Biochemist: A phenylalanine sits between a proline and a glutamate in a loop of our target, a type VI secretion-associated protein from Alphaproteobacteria. Facing it is a 94-residue helical minibinder.

The target sequence: MPGENLIPGFYGKIPAAGDFVGRSLPSAYVRFWDRWIARNLAPRLAAGPWEERPALRFMLGLDMHGPMTGVVMASTDKAGRSFPLTLAAAPPSAAAEIAVLAASWFVDIEEVGEQARYGEFDADALRDRLAMLPFPAVDGGGEPVRGMVFWIDPFELYDVDPEEPGETLRYLLAGPREVA

The starting binder: MSRRERERRRNRRIISLLLRFLRHVRRQRRARRRGESVRSSRYTRRLIDKLDMSDEELEFLIDLLEEAEGHFTDEQRKEIAEALLEVIAEKFRR

Predicted complex (target, then binder):
Amino acid sequence: MPGENLIPGFYGKIPAAGDFVGRSLPSAYVRFWDRWIARNLAPRLAAGPWEERPALRFMLGLDMHGPMTGVVMASTDKAGRSFPLTLAAAPPSAAAEIAVLAASWFVDIEEVGEQARYGEFDADALRDRLAMLPFPAVDGGGEPVRGMVFWIDPFELYDVDPEEPGETLRYLLAGPREVA
Amino acid sequence: MSRRERERRRNRRIISLLLRFLRHVRRQRRARRRGESVRSSRYTRRLIDKLDMSDEELEFLIDLLEEAEGHFTDEQRKEIAEALLEVIAEKFRR
């Protein structure tokens, strides 16, 4: 097995659970992320049909409780109350190149998250499934991300202001822009 | 969805992502040669600038990925997705 820091964890809501659940993520990160998500992302995901919204990929750098990278997607608990599900791991470094170099990992993590948000895993099963998907030992060598970055497509990474993320999140969640 | 169907979808997604990335690199390089600019974030520009891949290699891989997307069997797509991720990873080691 790879080192403990490379094993993904999760936090948020899944239909198999009656309230918030989490596994294998640092508690300081979860406290920050819970607050930030509740303030900034959850209201936007709840505003429309969530099955049409893309999962967002993210990297939190050294200044943002990182390095942490993963996916976040709309979800609900057993009672149908909405809050995003996050699946994340601590990468060896917060290099922007991981968006491309770890592309298969992000695809695999998104699939696990999709199964979980449709009720296919309880919390323990989700933890066990994620343990089979350690973050790859990719060697980007690039200068680390210090802040907060989101993307859907690996060729277009967005630097997000954690204090005022709204316009960028709205753009990402709406999909392709309509242009004349 | 069966496990086999999930794996087929996974491999197609990886090929599609890599193809979109390399096409974006090509688009950016062509625009720069013409003196035009394409708006992109600083991190996207860093990815493109760091990719140690000649224009000939870029065209070859794009052609291969287009063939993989349209003409390969599912088994061939699995093998190519894994191999191309490693090839591209080598091009970021500098």

Structural biologist: That residue is the target's F155. All structures and binding outcomes here are computational estimates, and none has been measured. Each mutant is compared with the template, the best binder so far.

Biochemist: In the binder's first helix, R6 forms salt bridges with target E111 and E120, while R10 pairs with D108 and touches V107. What does R6->A/R10->H do?

Structural biologist: The modelled interaction gets weaker. A6 has no steady partner, and H10 hydrogen-bonds to target S104 and D108. Hydrogen bonds probably cannot replace the lost charge pairing on this acidic helix.

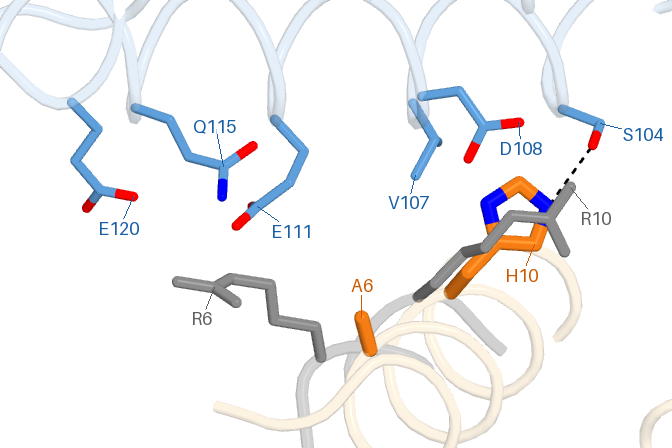
R6->A/R10->H near target D108, E111 and E120, with old side chains gray, new ones orange and target residues blue. Each close-up shows one of several predicted models, with close polar atoms joined by dashes; only those that persist from model to model count as bonds in the text.

Biochemist: Consider R6->E/R9->Q/R13->S/F92->L. Binder R6 and R9 pair with target E111, R13 with E110, and F92 rests against E97 and L101.

Structural biologist: This mutant is predicted to bind far more weakly. The arginines' salt bridges vanish, and the smaller L92 touches target E97 and V100. Removing positive charge beside an acidic surface may be costly, though the four mutations cannot be separated.

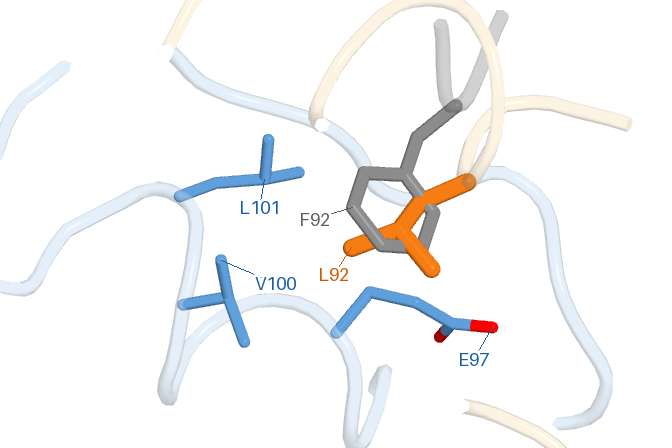
F92->L beside target E97, V100 and L101.

Biochemist: And H24->F/I88->L? Binder H24 lies against target F155, while I88 grazes V100 and L101.

Structural biologist: The modelled interaction gets stronger, making this the template. The contacts don't explain why: F24 has no steady partner in this model, and L88 remains peripheral.

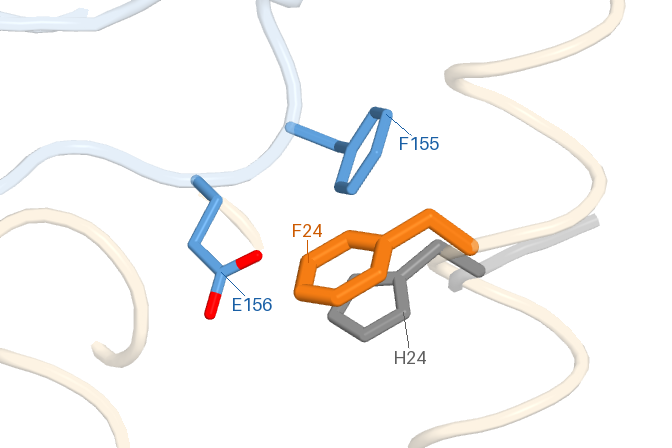
H24->F near target F155 and E156.

Biochemist: Binder L17 only brushes target R57, V107 and D153, whereas F21 sits against V100 and F155. What about L17->F/F21->V?

Structural biologist: Predicted binding is much weaker. F17 meets target A103 and P154, while V21 touches P154 and F155 but loses V100. Valine may be too small for this hydrophobic patch, or the new ring may fit poorly.

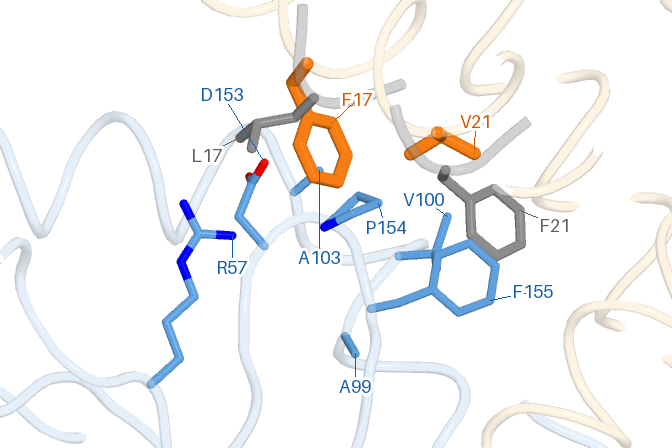
L17->F/F21->V among target R57, V100, A103, P154 and F155.

Biochemist: L17->E/Y43->L changes that same leucine, plus a second-helix tyrosine touching target A96, V145, V149, L157 and D159.

Structural biologist: It is predicted to bind more tightly, and both mutations enter the template. E17 forms a salt bridge with target R57, which also lies near binder R13, so it may ease repulsion between them. L43 keeps the hydrophobic partners V145, V149 and L157. Binder L85 and A89 also settle against target L101.

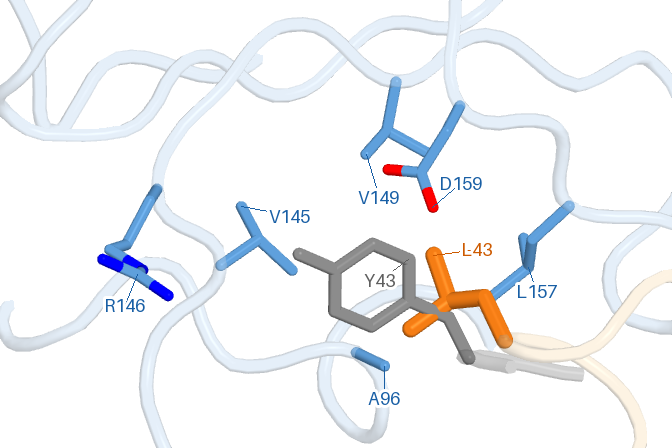
Y43->L beside target A96, V145, V149, L157 and D159.

Biochemist: How does I14->N/F24->N/L43->R/K50->L fare? In this template, I14 touches target S104 and V107, F24 reaches F155, L43 occupies its hydrophobic patch, and K50 engages E97 and the G140 backbone.

Structural biologist: The modelled interaction is about the same, so the template stays. N14 retains target S104, N24 hydrogen-bonds to the F155 backbone, and L50 leans on E97. R43 keeps L157 and pairs with D159. New polar contacts may offset those lost.

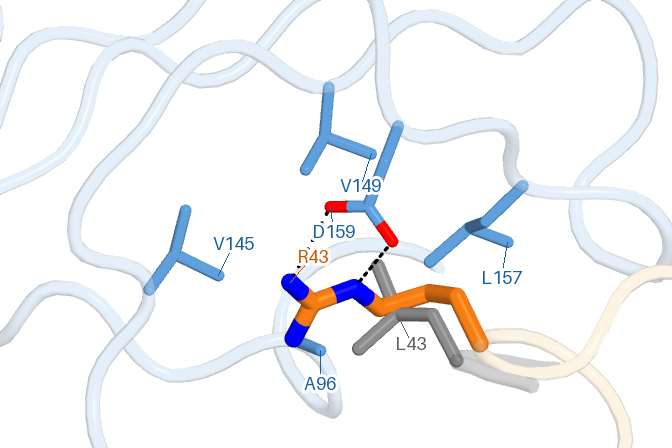
L43->R near target V145, V149, L157 and D159.

Biochemist: Take R13->N/L18->E/F24->V/R93->M. Binder R13 contacts target V107 and E110, F24 touches F155, L18 skims A103, and R93 skims D139 and G140.

Structural biologist: The modelled interaction gets far weaker. N13 loses the salt bridge and E18 finds no partner, although V24 touches target F155 and V179, and M93 meets D139 and G140. The binder becomes more negative opposite an acidic site, which plausibly hurts.

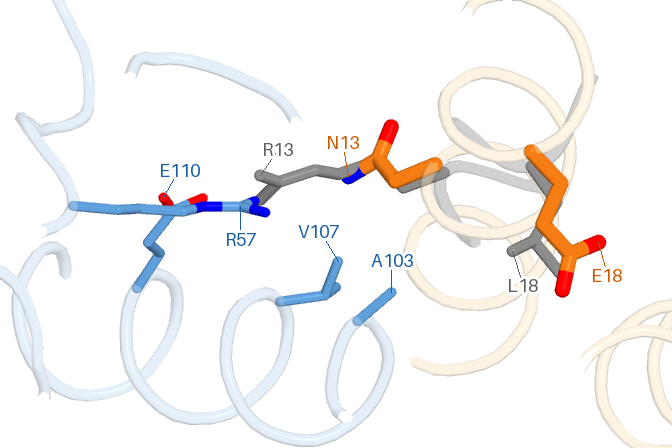
R13->N/L18->E near target R57, A103, V107 and E110.

Biochemist: What happens with R27->F/L47->F? Binder R27 has no steady partner, and L47 lies against target E97.

Structural biologist: Predicted binding hardly changes, and neither is kept. F27 stays unengaged, while F47 spreads across target A96, E97, V100 and L157. There seems to be room for a ring, without an evident benefit.

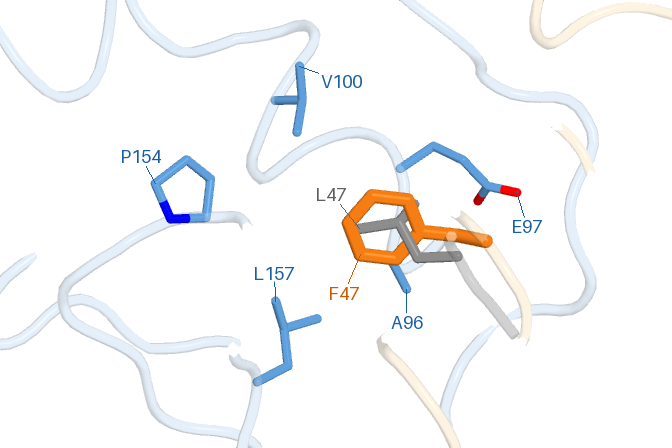
L47->F among target A96, E97, V100, P154 and L157.

Biochemist: R13->N/E17->L alters the residues paired with target E110 and R57, respectively.

Structural biologist: That mutant is predicted to bind more weakly. Both salt bridges disappear, leaving N13 and L17 only glancing contacts. Dismantling this small charge network all at once is a likely cause.

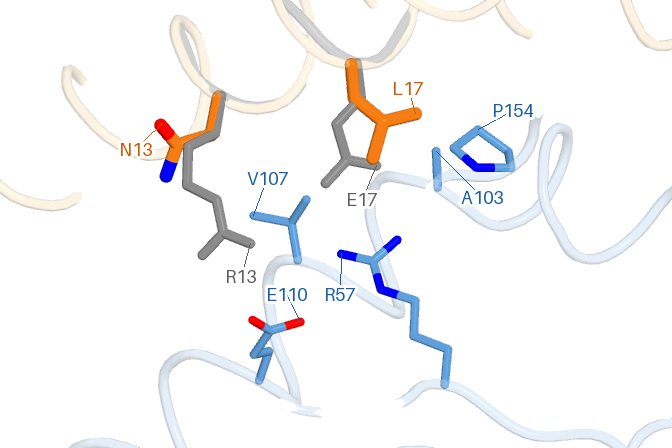
R13->N/E17->L beside target R57, V107 and E110.

Biochemist: And E17->L/F24->N/L43->R/K50->V? The template residues contact target R57, F155, the V149 patch and E97, in that order.

Structural biologist: The modelled interaction holds roughly steady, and the template is unchanged. L17, N24 and V50 make only faint contact, but R43 lies along target V149 and L157 and pairs with D159. Binder S40 and S41 gain hydrogen bonds to target E156. The E17 salt bridge therefore looks dispensable, perhaps when other contacts compensate.

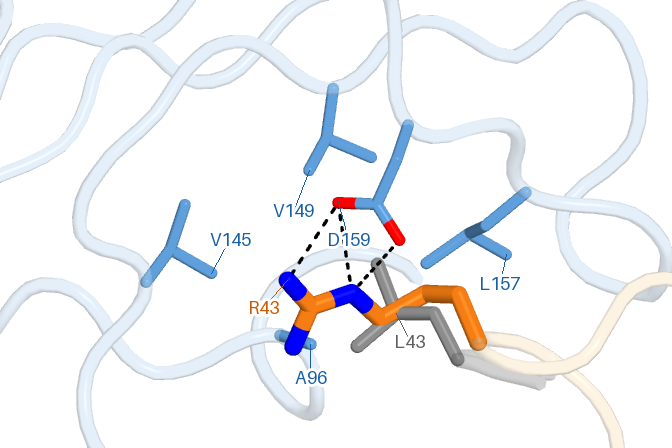
L43->R alongside target V149, L157 and D159.

Biochemist: In L18->V/R27->P, the binder's leucine just brushes target A103, and its arginine has no regular contact.

Structural biologist: Binding is predicted to weaken. Neither new residue engages the target, and binder L85 and A89 lose target L101. Proline disrupts helical hydrogen bonding and valine suits helices less than leucine, so the damage may lie within the binder's fold.

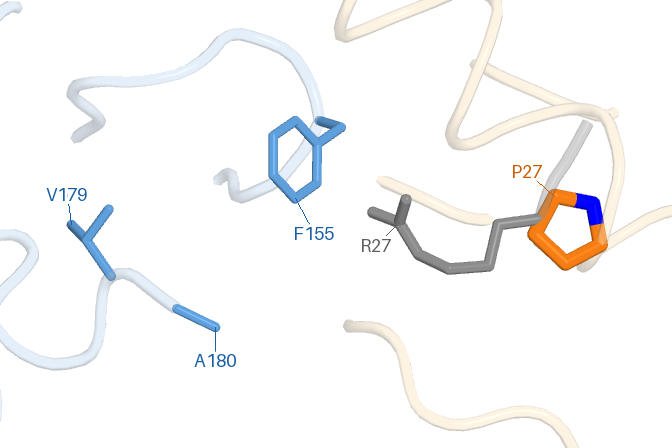
R27->P near target F155, V179 and A180.

Biochemist: What about R20->L/R27->Q/F92->R/R93->K? Binder R20 pairs with target D153, and F92 covers E97, V100 and L101. R27 is free, and R93 grazes D139 and G140.

Structural biologist: The modelled interaction gets weaker. L20 and K93 lack partners, and Q27 only brushes target V179. R92 hydrogen-bonds to the D139 and G140 backbone but loses V100, while binder L85 and A89 leave target L101. The missing salt bridge and thinner hydrophobic cover could both contribute.

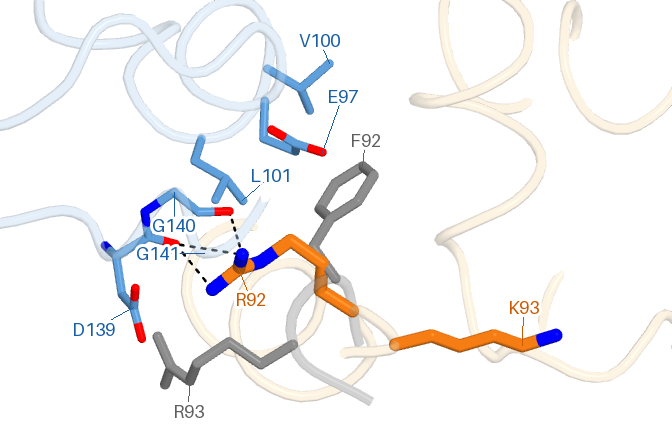
F92->R/R93->K near target E97, V100, L101, D139 and G140.

Biochemist: Consider F21->I/S41->A. Binder F21 touches target V100 and F155, and the loop residue S41 hydrogen-bonds to the backbone of target L157.

Structural biologist: This one is predicted to bind more weakly. I21 touches target V100, P154 and F155, but A41 loses the hydrogen bond. That loss may explain it, or isoleucine may fill the space less well than a ring.

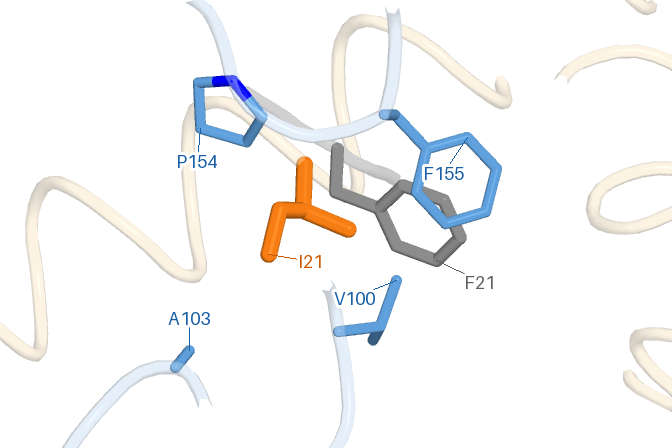
F21->I among target V100, A103, P154 and F155.

Biochemist: R20->A/F24->H/K50->L/F92->E changes the binder's partners for target D153, F155, E97 and the V100/L101 patch, respectively.

Structural biologist: Predicted binding weakens sharply. H24 keeps target F155, but A20 and L50 form no salt bridges, and E92 puts negative charge beside target E97. Since L50 appeared earlier without a net penalty, that repulsion and the loss of R20 are likelier causes.

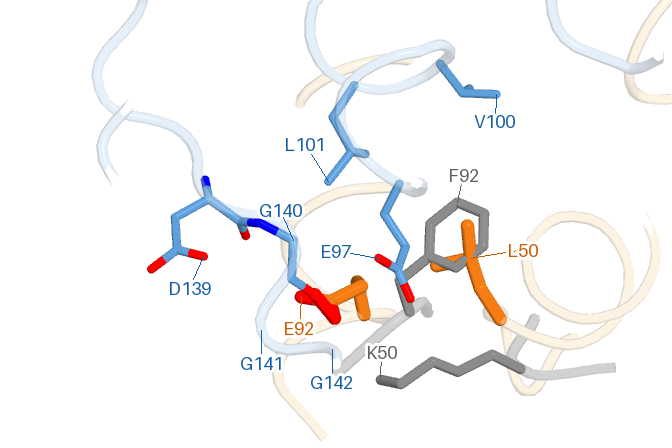
K50->L/F92->E around target E97, V100, L101 and G140.

Biochemist: How about S41->T/T44->G/I48->V/K50->R? Binder S41 and T44 hydrogen-bond to the target's L157 backbone, I48 has no steady partner, and K50 engages E97, G140 and G142.

Structural biologist: The modelled interaction gets stronger, and all four join the template. T41 keeps its hydrogen bond while nestling against target E156, L157 and Y158. G44 just brushes F155, V48 stays clear, and R50 retains E97 and G140. Binder R39 gains hydrogen bonds to target Y158 and Y171. The binder's loop may seat better, though no single mutation can take the credit.

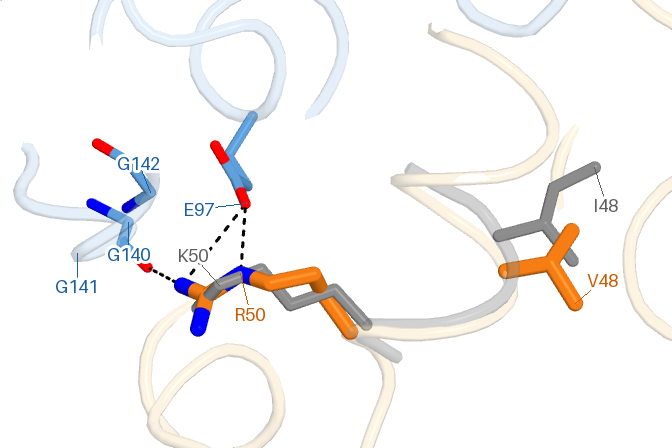
I48->V/K50->R near target E97, G140, G141 and G142.

Biochemist: And R13->Q/F24->H? Binder R13 touches target V107 and pairs with E110, close to the like-charged R57, while F24 rests on F155.

Structural biologist: Predicted binding is essentially unchanged, so the template stands. Q13 keeps target V107, and H24 keeps F155. Losing the salt bridge may be balanced by relieving repulsion from R57. Evidently position 13 need not be charged, so the earlier losses probably also reflect the particular replacement or its companion mutations.

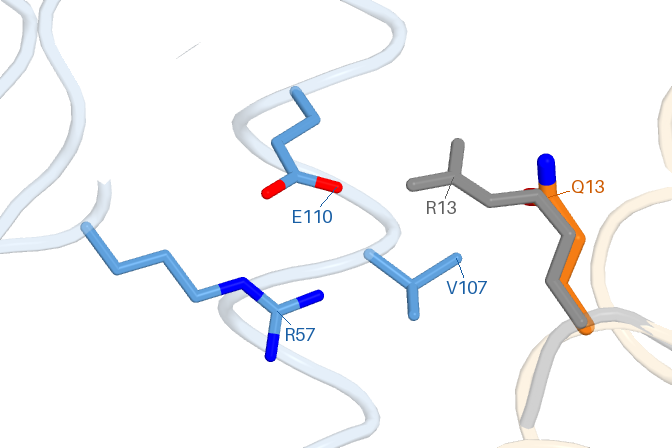
R13->Q beside target R57, V107 and E110.

Biochemist: Take R10->K/R13->I/G44->W/R50->Y. The three arginines pair with target D108, E110 and E97, respectively, and G44 skims F155.

Structural biologist: The mutant is predicted to bind far more weakly. K10 preserves its salt bridge, but I13 and Y50 have none. W44 presses against target P154, F155 and L157, while binder T41 loses target E156 and binder L43 loses target A96. The bulky ring may disturb how the second helix sits, compounding the lost charges.

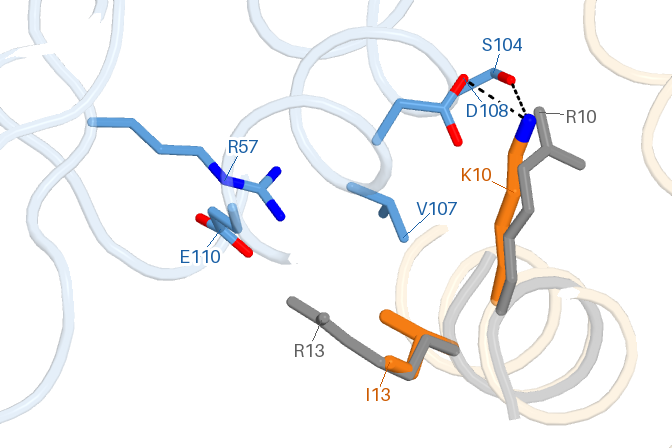
R10->K/R13->I near target R57, S104, V107, D108 and E110.

Biochemist: Which design comes out best overall?

Structural biologist: The template carrying L17->E/H24->F/S41->T/Y43->L/T44->G/I48->V/K50->R/I88->L. It is predicted to bind far more tightly than the starting binder, with a confidently modelled interface.

Its sequence: MSRRERERRRNRRIISELLRFLRFVRRQRRARRRGESVRSTRLGRRLVDRLDMSDEELEFLIDLLEEAEGHFTDEQRKEIAEALLEVLAEKFRR

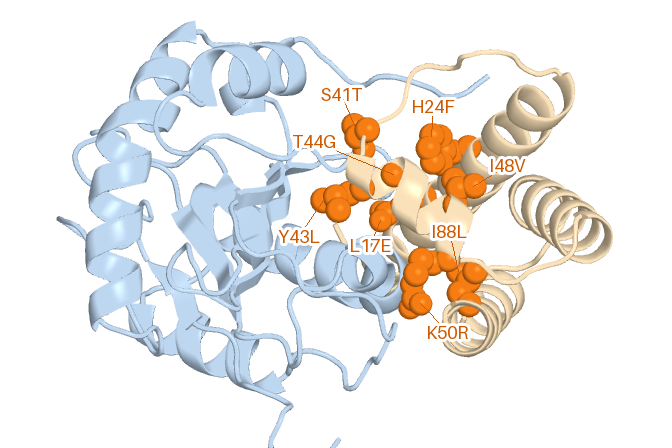
The final complex, with the target pale blue, the binder pale orange and side chains that differ from the start as orange spheres.

Biochemist: So what does this target want from a binder?

Structural biologist: The predictions favor positive charges around a hydrophobic center, though mutations always came in groups, so individual preferences are inferred. Binder R6, R10 and R20 meet target E111, D108 and D153, with R42 and R50 addressing D159 and E97. The target's R57 offers a partner for binder E17.

In the center, the predictions favor phenylalanine at binder positions 21 and 92, over target V100 and L101, and leucine at 43 against V145, V149 and L157. Arginine at 43 also appears tolerated, reaching target D159. The best loop has binder T41 hydrogen-bonded to the target's L157 backbone, followed by a small residue at 44. Binder positions 24, 47 and 50 look more forgiving, and 13 appears to accept glutamine.

The patterns to avoid are stripping several arginines from the first helix, placing an acid beside target E97, shrinking binder F21 or F92, introducing a mid-helix proline, and combining bulk at 44 with lost salt bridges.